The target is a CZB domain-containing protein from Campylobacterales.

Target sequence: MSLAKLDHIIWKVNTYLSVIEGKEVFNFVDYHNCRLGKWYYEGDGKRGFSKVLSYKDLETPHSDVHNATKLIFDVLKSSPEDIKEIEKHLIAMEESSKKVFEVLDKILQEKDETLN

Starting minibinder: DSEVIDELIEIVEKFVNGEITQKELELILKELKKRRGGPSKRAVKMISLIFKVFMKVYDFSDDDVKKVKKNLSLIFKKYKKSQ

This is the structural model for those sequences.
């Protein structure tokens, strides 16, 4: 769980750096194939947490973070000075990221309550 | 260059800690742009935009301030390494 949170933070940090630099500074990876995605669909997340009530709530905000980065990369390629488009997508990314952390915290809390 | 970026990191931390306002932060960023080795015009614009985004998404709860401080610190540490 803590490694999944860290990788999610690193993803956002690299997106912001791409905005500052005006170019993609890391390779885009689909949300199924990043470390959090692999944890969720193929790994210990699925084995350990798939029965937790809030587990399914992670998918949408997680995918929205990746989609926002993809849209930012499109803007950086076509109109890198379009501050309004960049702002729109950064707000979407950060709001979705906030939801990801809220859901991850709920998943952990619900798992602890189950194990009591 | 690295000296100016270290000053930028310090100023950001003051802003996150509530020691300076966003308007004061923007004025300081504009002054840093004028210095040799300072951030580019684009970098100043985008750094200001990033603060604006965080202020729009987060509130003043202690948890949100802590998250904003952590995220901004990581962004600027990585930015420093990219220079």
């Amino acid at each position: 769980m803590s490694l999944a949170k860290l990788d999610h933070i690193i993803w956002k940090v690299n997106t912001y750096l791409s905005v500052i630099e005006g170019k993609e500074v890391f390779n885009f990876v689909d949300y199924h194939n990043c470390r959090l995605g692999k944890w969720y669909y193929e790994g210990d997340g699925k084995r350990g947490f798939s029965k937790v009530l809030s587990y399914k709530d992670l998918e949408t905000p997680h995918s929205d973070v990746h989609n926002a980065t993809k849209l930012i990369f499109d803007v950086l390629k076509s109109s890198p000075e379009d501050i309004k488009e960049i702002e729109k997508h950064l707000i979407a990314m950060e709001e979705s990221s906030k939801k990801v952390f809220e859901v991850l915290d709920k998943i952990l809390q619900e798992k602890d309550e189950t194990l009591n | 260059d690295s000296e100016v970026i270290d000053e930028l990191i310090e100023i950001v931390e003051k802003f996150v800690n509530g020691e300076i306002t966003q308007k004061e932060l923007e004025l300081i960023l504009k002054e840093l742009k004028k210095r040799r080795g300072g951030p580019s015009k684009r970098a100043v614009k985008m750094i200001s935009l990033i603060f604006k985004v965080f202020m729009k998404v987060y509130d003043f709860s202690d948890d949100d301030v802590k998250k904003v401080k952590k995220n901004l610190s990581l962004i600027f540490k990585k930015y420093k390494k990219s220079q």

All structures and effects on binding described here were computed, and none was measured.

The first mutant had tryptophan in place of the binder's Met46 and methionine in place of Ile50, both in helix 3. Met46 had rested on the target's Val19, Ile20 and Ile86, and Ile50 on Tyr16 and Ile20. By the model, this mutant was far less likely to bind than the starting design, and it could not be placed reliably on the target. The bulky indole may have overfilled the site, though the two mutations were not separated.

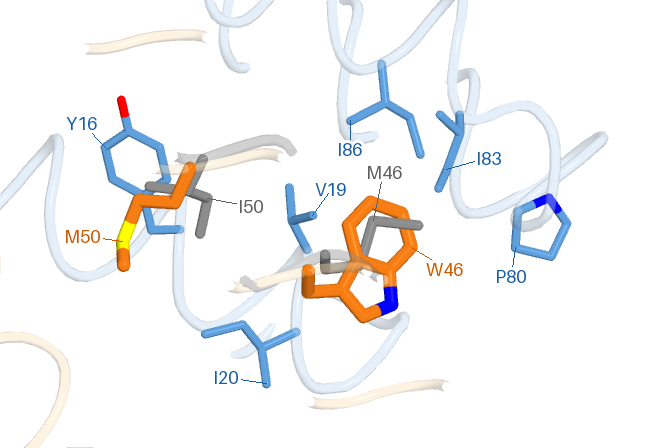
Tryptophan in place of Met46 and methionine in place of Ile50, near target Tyr16, Val19, Ile20 and Ile86, with old side chains gray, new ones orange and target residues blue. Throughout, dashed lines are the polar contacts of just the one model drawn; some don't hold up in repeat predictions, and the text doesn't count them.

Next came arginine in place of Tyr58, a binder loop residue that hydrogen-bonded to the target's Glu94 and lay against Glu94 and Lys98. Computed binding went down. The arginine found no lasting partner, suggesting that a positive charge could not replace the ring and its hydroxyl.

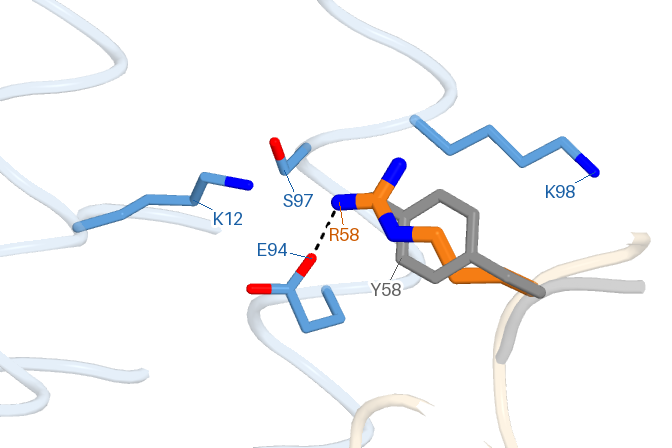
Arginine in place of Tyr58, with target Glu94 and Lys98.

Arginine in place of Lys52 altered a helix 3 residue that leaned on the target's Glu87 and formed a salt bridge with it. The mutation was predicted to boost binding, and the mutant became the best design so far. Arg52 only grazed the target's Ile83 and Glu87, so the contacts did not explain the gain, although later models showed it bridging to Glu87.

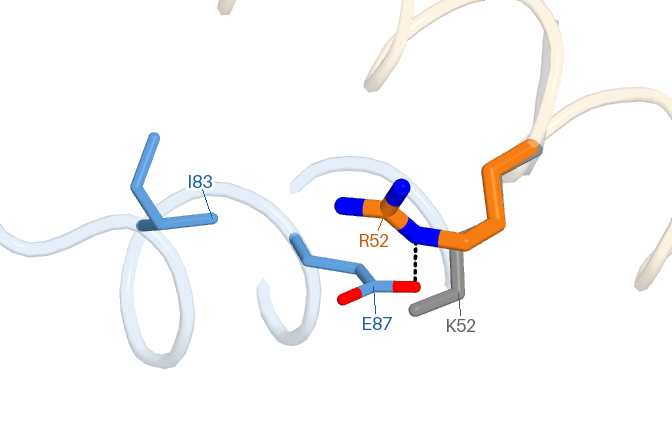
Arginine in place of Lys52, with target Ile83 and Glu87.

In the binder's helix 4, isoleucine was tried in place of Tyr79, which covered the target's Leu17 and Ile20. Computed binding fell sharply from that of the best design so far. Isoleucine reached only Ile20, and the binder's Ser82 lost its hydrogen bond to the target's Glu21. The shorter, branched side chain probably could not span the patch.

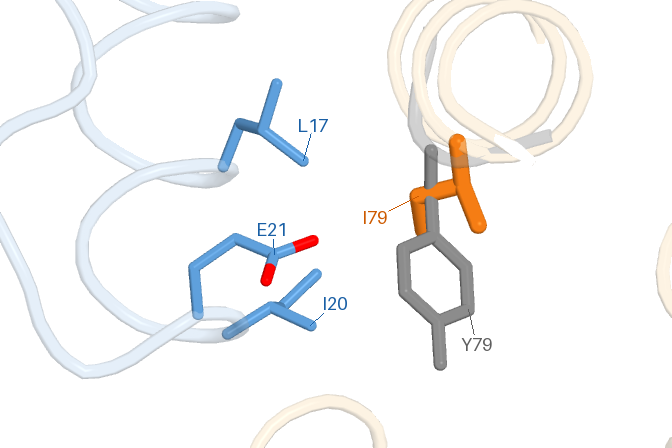
Isoleucine in place of Tyr79, with target Leu17, Ile20 and Glu21.

The following mutant combined methionine in place of Asn71 with alanine in place of Lys77, both in helix 4. Asn71 had hydrogen-bonded to the target's Lys12, while Lys77 had no regular partner. Predicted binding was essentially unchanged, and neither mutation was kept. Met71 settled against the target's Lys12, Val13 and Tyr16, perhaps trading a polar contact for nonpolar ones of similar worth.

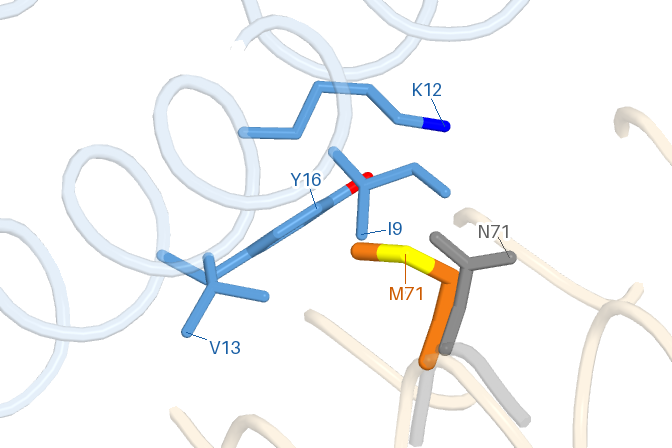
Methionine in place of Asn71, with target Ile9, Lys12, Val13 and Tyr16.

Asparagine in place of Gln83 shortened the binder's last residue, which by then only brushed the target's Glu21. The mutation was expected to hurt. Asn83 nevertheless made a hydrogen bond to Glu21, leaving the loss without an evident structural cause.

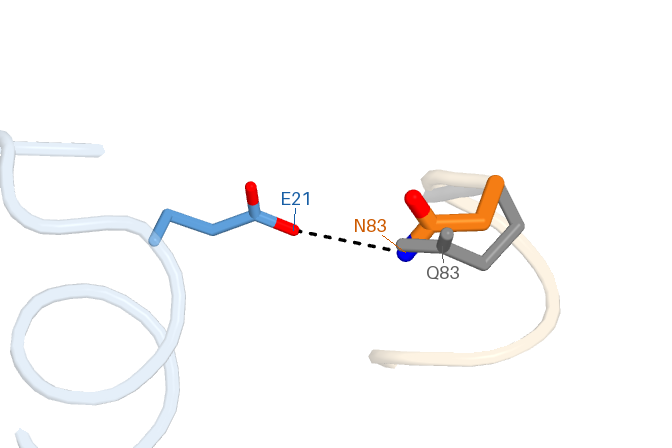
Asparagine in place of Gln83, with target Glu21.

Aspartate in place of Ser40 was then paired with phenylalanine in place of Lys70. Ser40, in a binder loop, did not engage the target, and Lys70, in helix 4, scarcely reached the target's Ile9. Computed binding went up, making this the best design so far. Phe70 lay on Ile9 and the binder's Leu74 met the target's Val13, while Asp40 stayed clear. Added hydrophobic contact is a plausible cause, but neither mutation was tested alone.

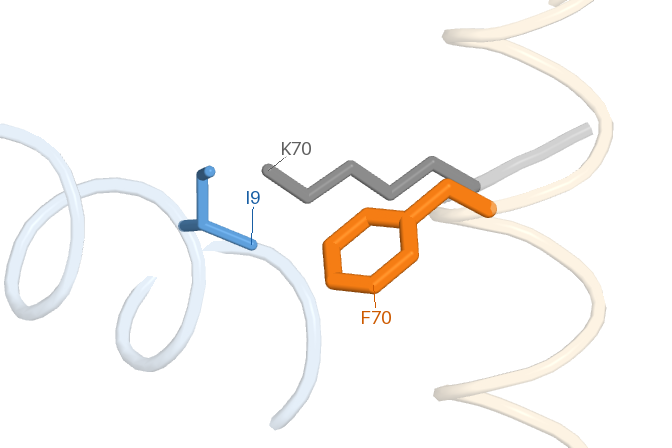
Phenylalanine in place of Lys70, with target Ile9.

Another mutant carried leucine in place of Arg42. This helix 3 arginine hydrogen-bonded to the backbone of the target's Val19, Ile20 and Pro80, touched Gly22 and formed a salt bridge with Glu81. The mutation was predicted to diminish binding greatly. Leucine held no contact, and the binder's Met46 and Leu49 left the target's Ile86 while Ile47 left Ile20. The arginine's polar network apparently anchored this end of the helix.

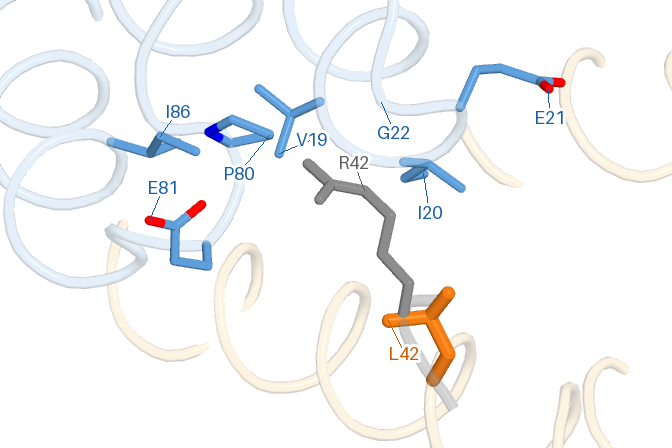
Leucine in place of Arg42, with target Val19, Ile20, Gly22, Pro80 and Glu81.

Leucine in place of Arg42 was also combined with phenylalanine in place of Met46, changing both that network and the residue lying on the target's Val19, Ile20 and Ile86. The model rated this mutant much less likely to bind than the best design so far. Leu42 just skimmed Ile20, and Phe46 kept Val19 and Ile20 but missed Ile86. Losing the arginine could account for the result by itself.

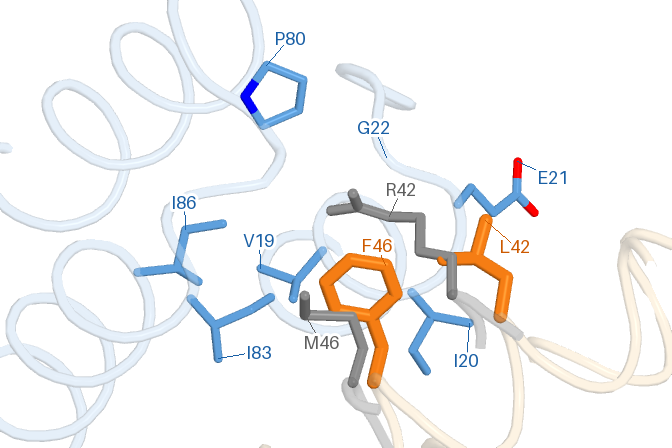
Leucine in place of Arg42 and phenylalanine in place of Met46, with target Val19, Ile20, Pro80 and Ile86.

The next mutant had arginine in place of Val53 and alanine in place of Leu74. Val53, in helix 3, sat on the target's Leu90 and Ile91, and Leu74, in helix 4, on Val13. Computed binding dropped steeply, and no trustworthy arrangement of the complex emerged. Forcing a long, charged side chain onto a hydrophobic surface was probably costly, though trimming Leu74 may have contributed.

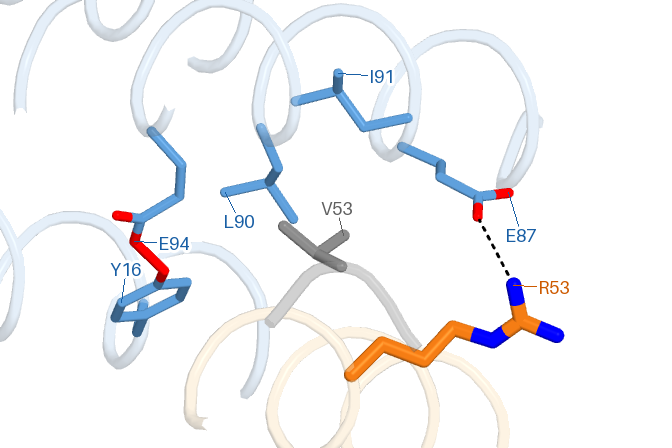
Arginine in place of Val53, with target Glu87, Leu90, Ile91 and Glu94.

Glutamine in place of Lys45 came together with methionine in place of Phe54. In helix 3, Lys45 had leaned on the target's Ile83, and Phe54 on Tyr16 and Glu94. The pair was expected to hurt binding. Gln45 made only a glancing contact, and the binder's Met46 slipped off the target's Ile86. Met54 kept both partners but may have fitted them less snugly than a flat ring; either mutation could have been responsible.

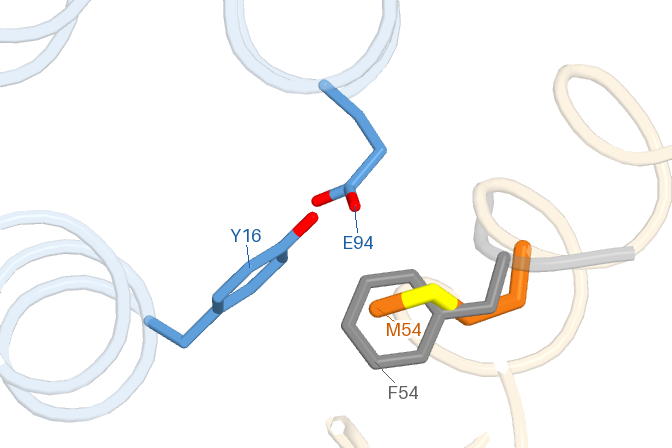
Methionine in place of Phe54, with target Tyr16 and Glu94.

Glutamate in place of Arg42 reversed the charge of the binder residue that gripped the target's backbone and Glu81. By the model, binding became far less likely. Glu42 engaged nothing, and the same neighbouring contacts vanished as with leucine alone. A carboxylate cannot donate hydrogen bonds to backbone carbonyls and would repel Glu81, but the similar result with leucine suggests that the arginine's absence mattered most.

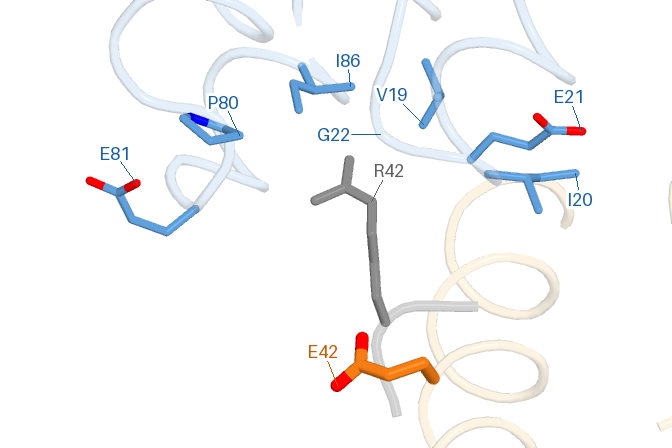
Glutamate in place of Arg42, with target Val19, Ile20, Pro80 and Glu81.

Glycine in place of Arg52 was tested with phenylalanine in place of Val57. Arg52 bridged to the target's Glu87, while Val57, at the end of helix 3, touched Ile91, Glu94 and Glu95 and hydrogen-bonded through its backbone to Lys98. These mutations were predicted to diminish binding severely. Both polar links disappeared, and the binder's Val53 and Phe54 lost the target's Ile91 and Glu94, respectively. Glycine may have loosened the helix, or the larger ring may have lifted it away.

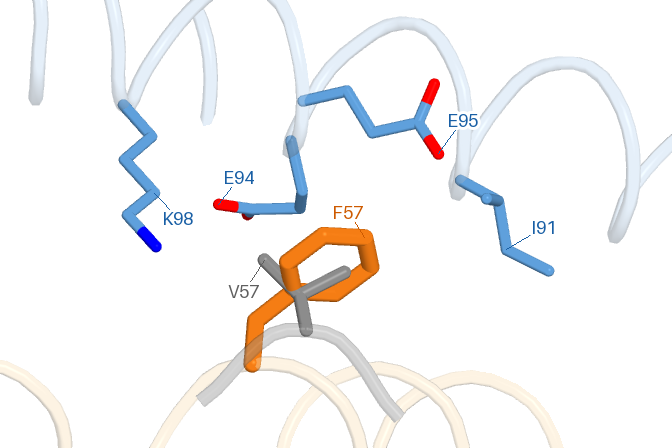
Phenylalanine in place of Val57, with target Ile91, Glu94, Glu95 and Lys98.

A further mutant joined leucine in place of Arg42 to arginine in place of Tyr79. The old residues had supplied the polar network around the target's Glu81 and the cover over Leu17 and Ile20. Computed binding went far down. Arg79 lay along Leu17 and formed a salt bridge with the target's Glu21, but Leu42 had no partner and the binder's Met46 came away from its hydrophobic patch. The new bridge evidently could not make up for the losses.

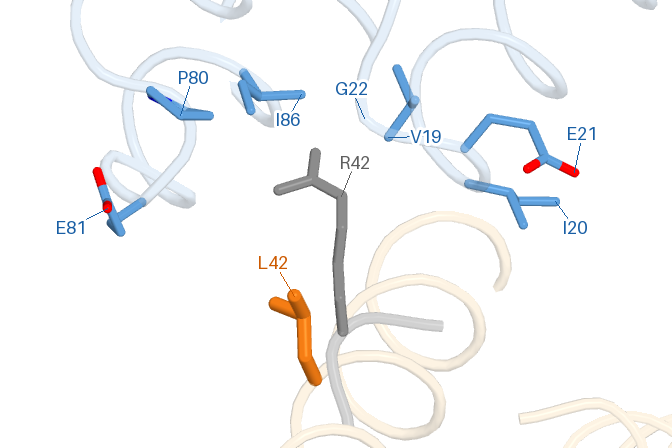
Leucine in place of Arg42, with target Val19, Ile20, Pro80 and Glu81.

Helix 4 then received aspartate in place of Asn71 and alanine in place of Lys78. Asn71 by now only lightly touched the target's Ile9, Lys12 and Val13, and Lys78 rested on Val13. This mutant was more likely to bind, by the model, and became the best design so far. Asp71 formed a salt bridge with Lys12, Ala78 kept faint contact with Val13 and Leu17, and the binder's Ser82 settled on Leu17. The bridge may have outweighed the like charges now near each other, binder Asp71 by target Glu94 and binder Lys67 by target Lys12, although the alanine could share the credit.

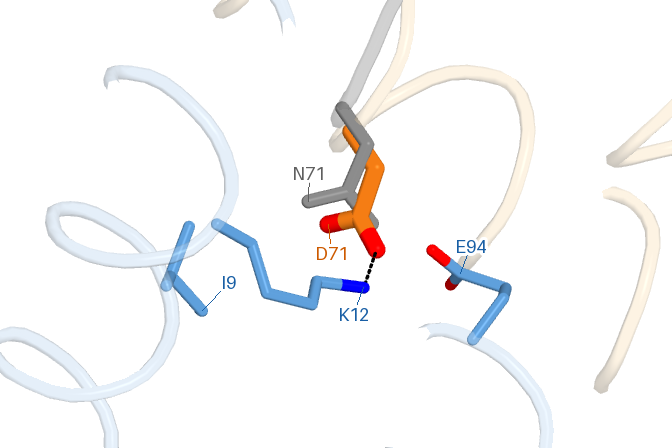
Aspartate in place of Asn71, with target Ile9, Lys12 and Glu94.

Threonine in place of Ile50 put a smaller, more polar side chain where the binder met the target's Tyr16 and Ile20. Computed binding hardly moved, and the mutation was not retained. Thr50 touched only Tyr16, but other binder residues still covered Ile20, which may explain the tolerance.

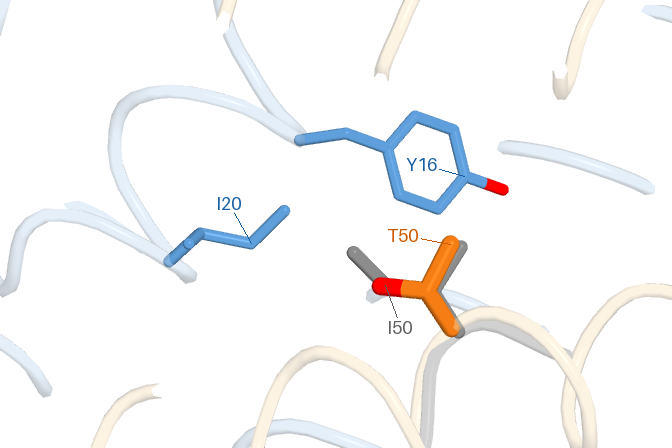
Threonine in place of Ile50, with target Tyr16 and Ile20.

The best design overall carried Asp40, Arg52, Phe70, Asp71 and Ala78. It had a confidently modelled interface and was predicted to be far more likely to bind than the starting design.

Final sequence: DSEVIDELIEIVEKFVNGEITQKELELILKELKKRRGGPDKRAVKMISLIFRVFMKVYDFSDDDVKKVKFDLSLIFKAYKKSQ

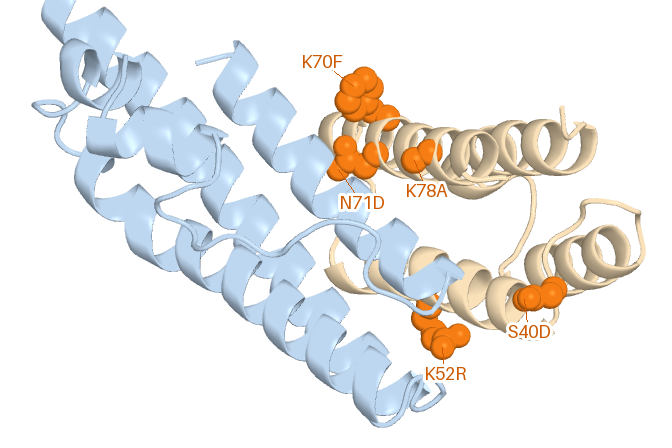
The final complex, with the target pale blue, the binder pale orange and side chains that differ from the start as orange spheres.

The predictions favor a binder that lays two helices over the target's hydrophobic surface and secures them with polar contacts. The clearest requirements are arginine at binder position 42, facing the target's backbone and Glu81, and tyrosines at 58, against Glu94 and Lys98, and at 79, across Leu17 and Ile20. Between them, the models support nonpolar residues of the original size at binder positions 46, 53, 54 and 57, though these were changed only in pairs with other mutations. Position 50 tolerates threonine.

At the edges, the predictions favor arginine at binder position 52 near the target's Glu87 and, less certainly, phenylalanine at 70 on Ile9 and aspartate at 71 beside Lys12. They argue against replacing the binder's Arg42 or either tyrosine, or shortening Gln83, and suggest caution with bulky rings at 46 and 57, charge at 53 and glycine within helix 3.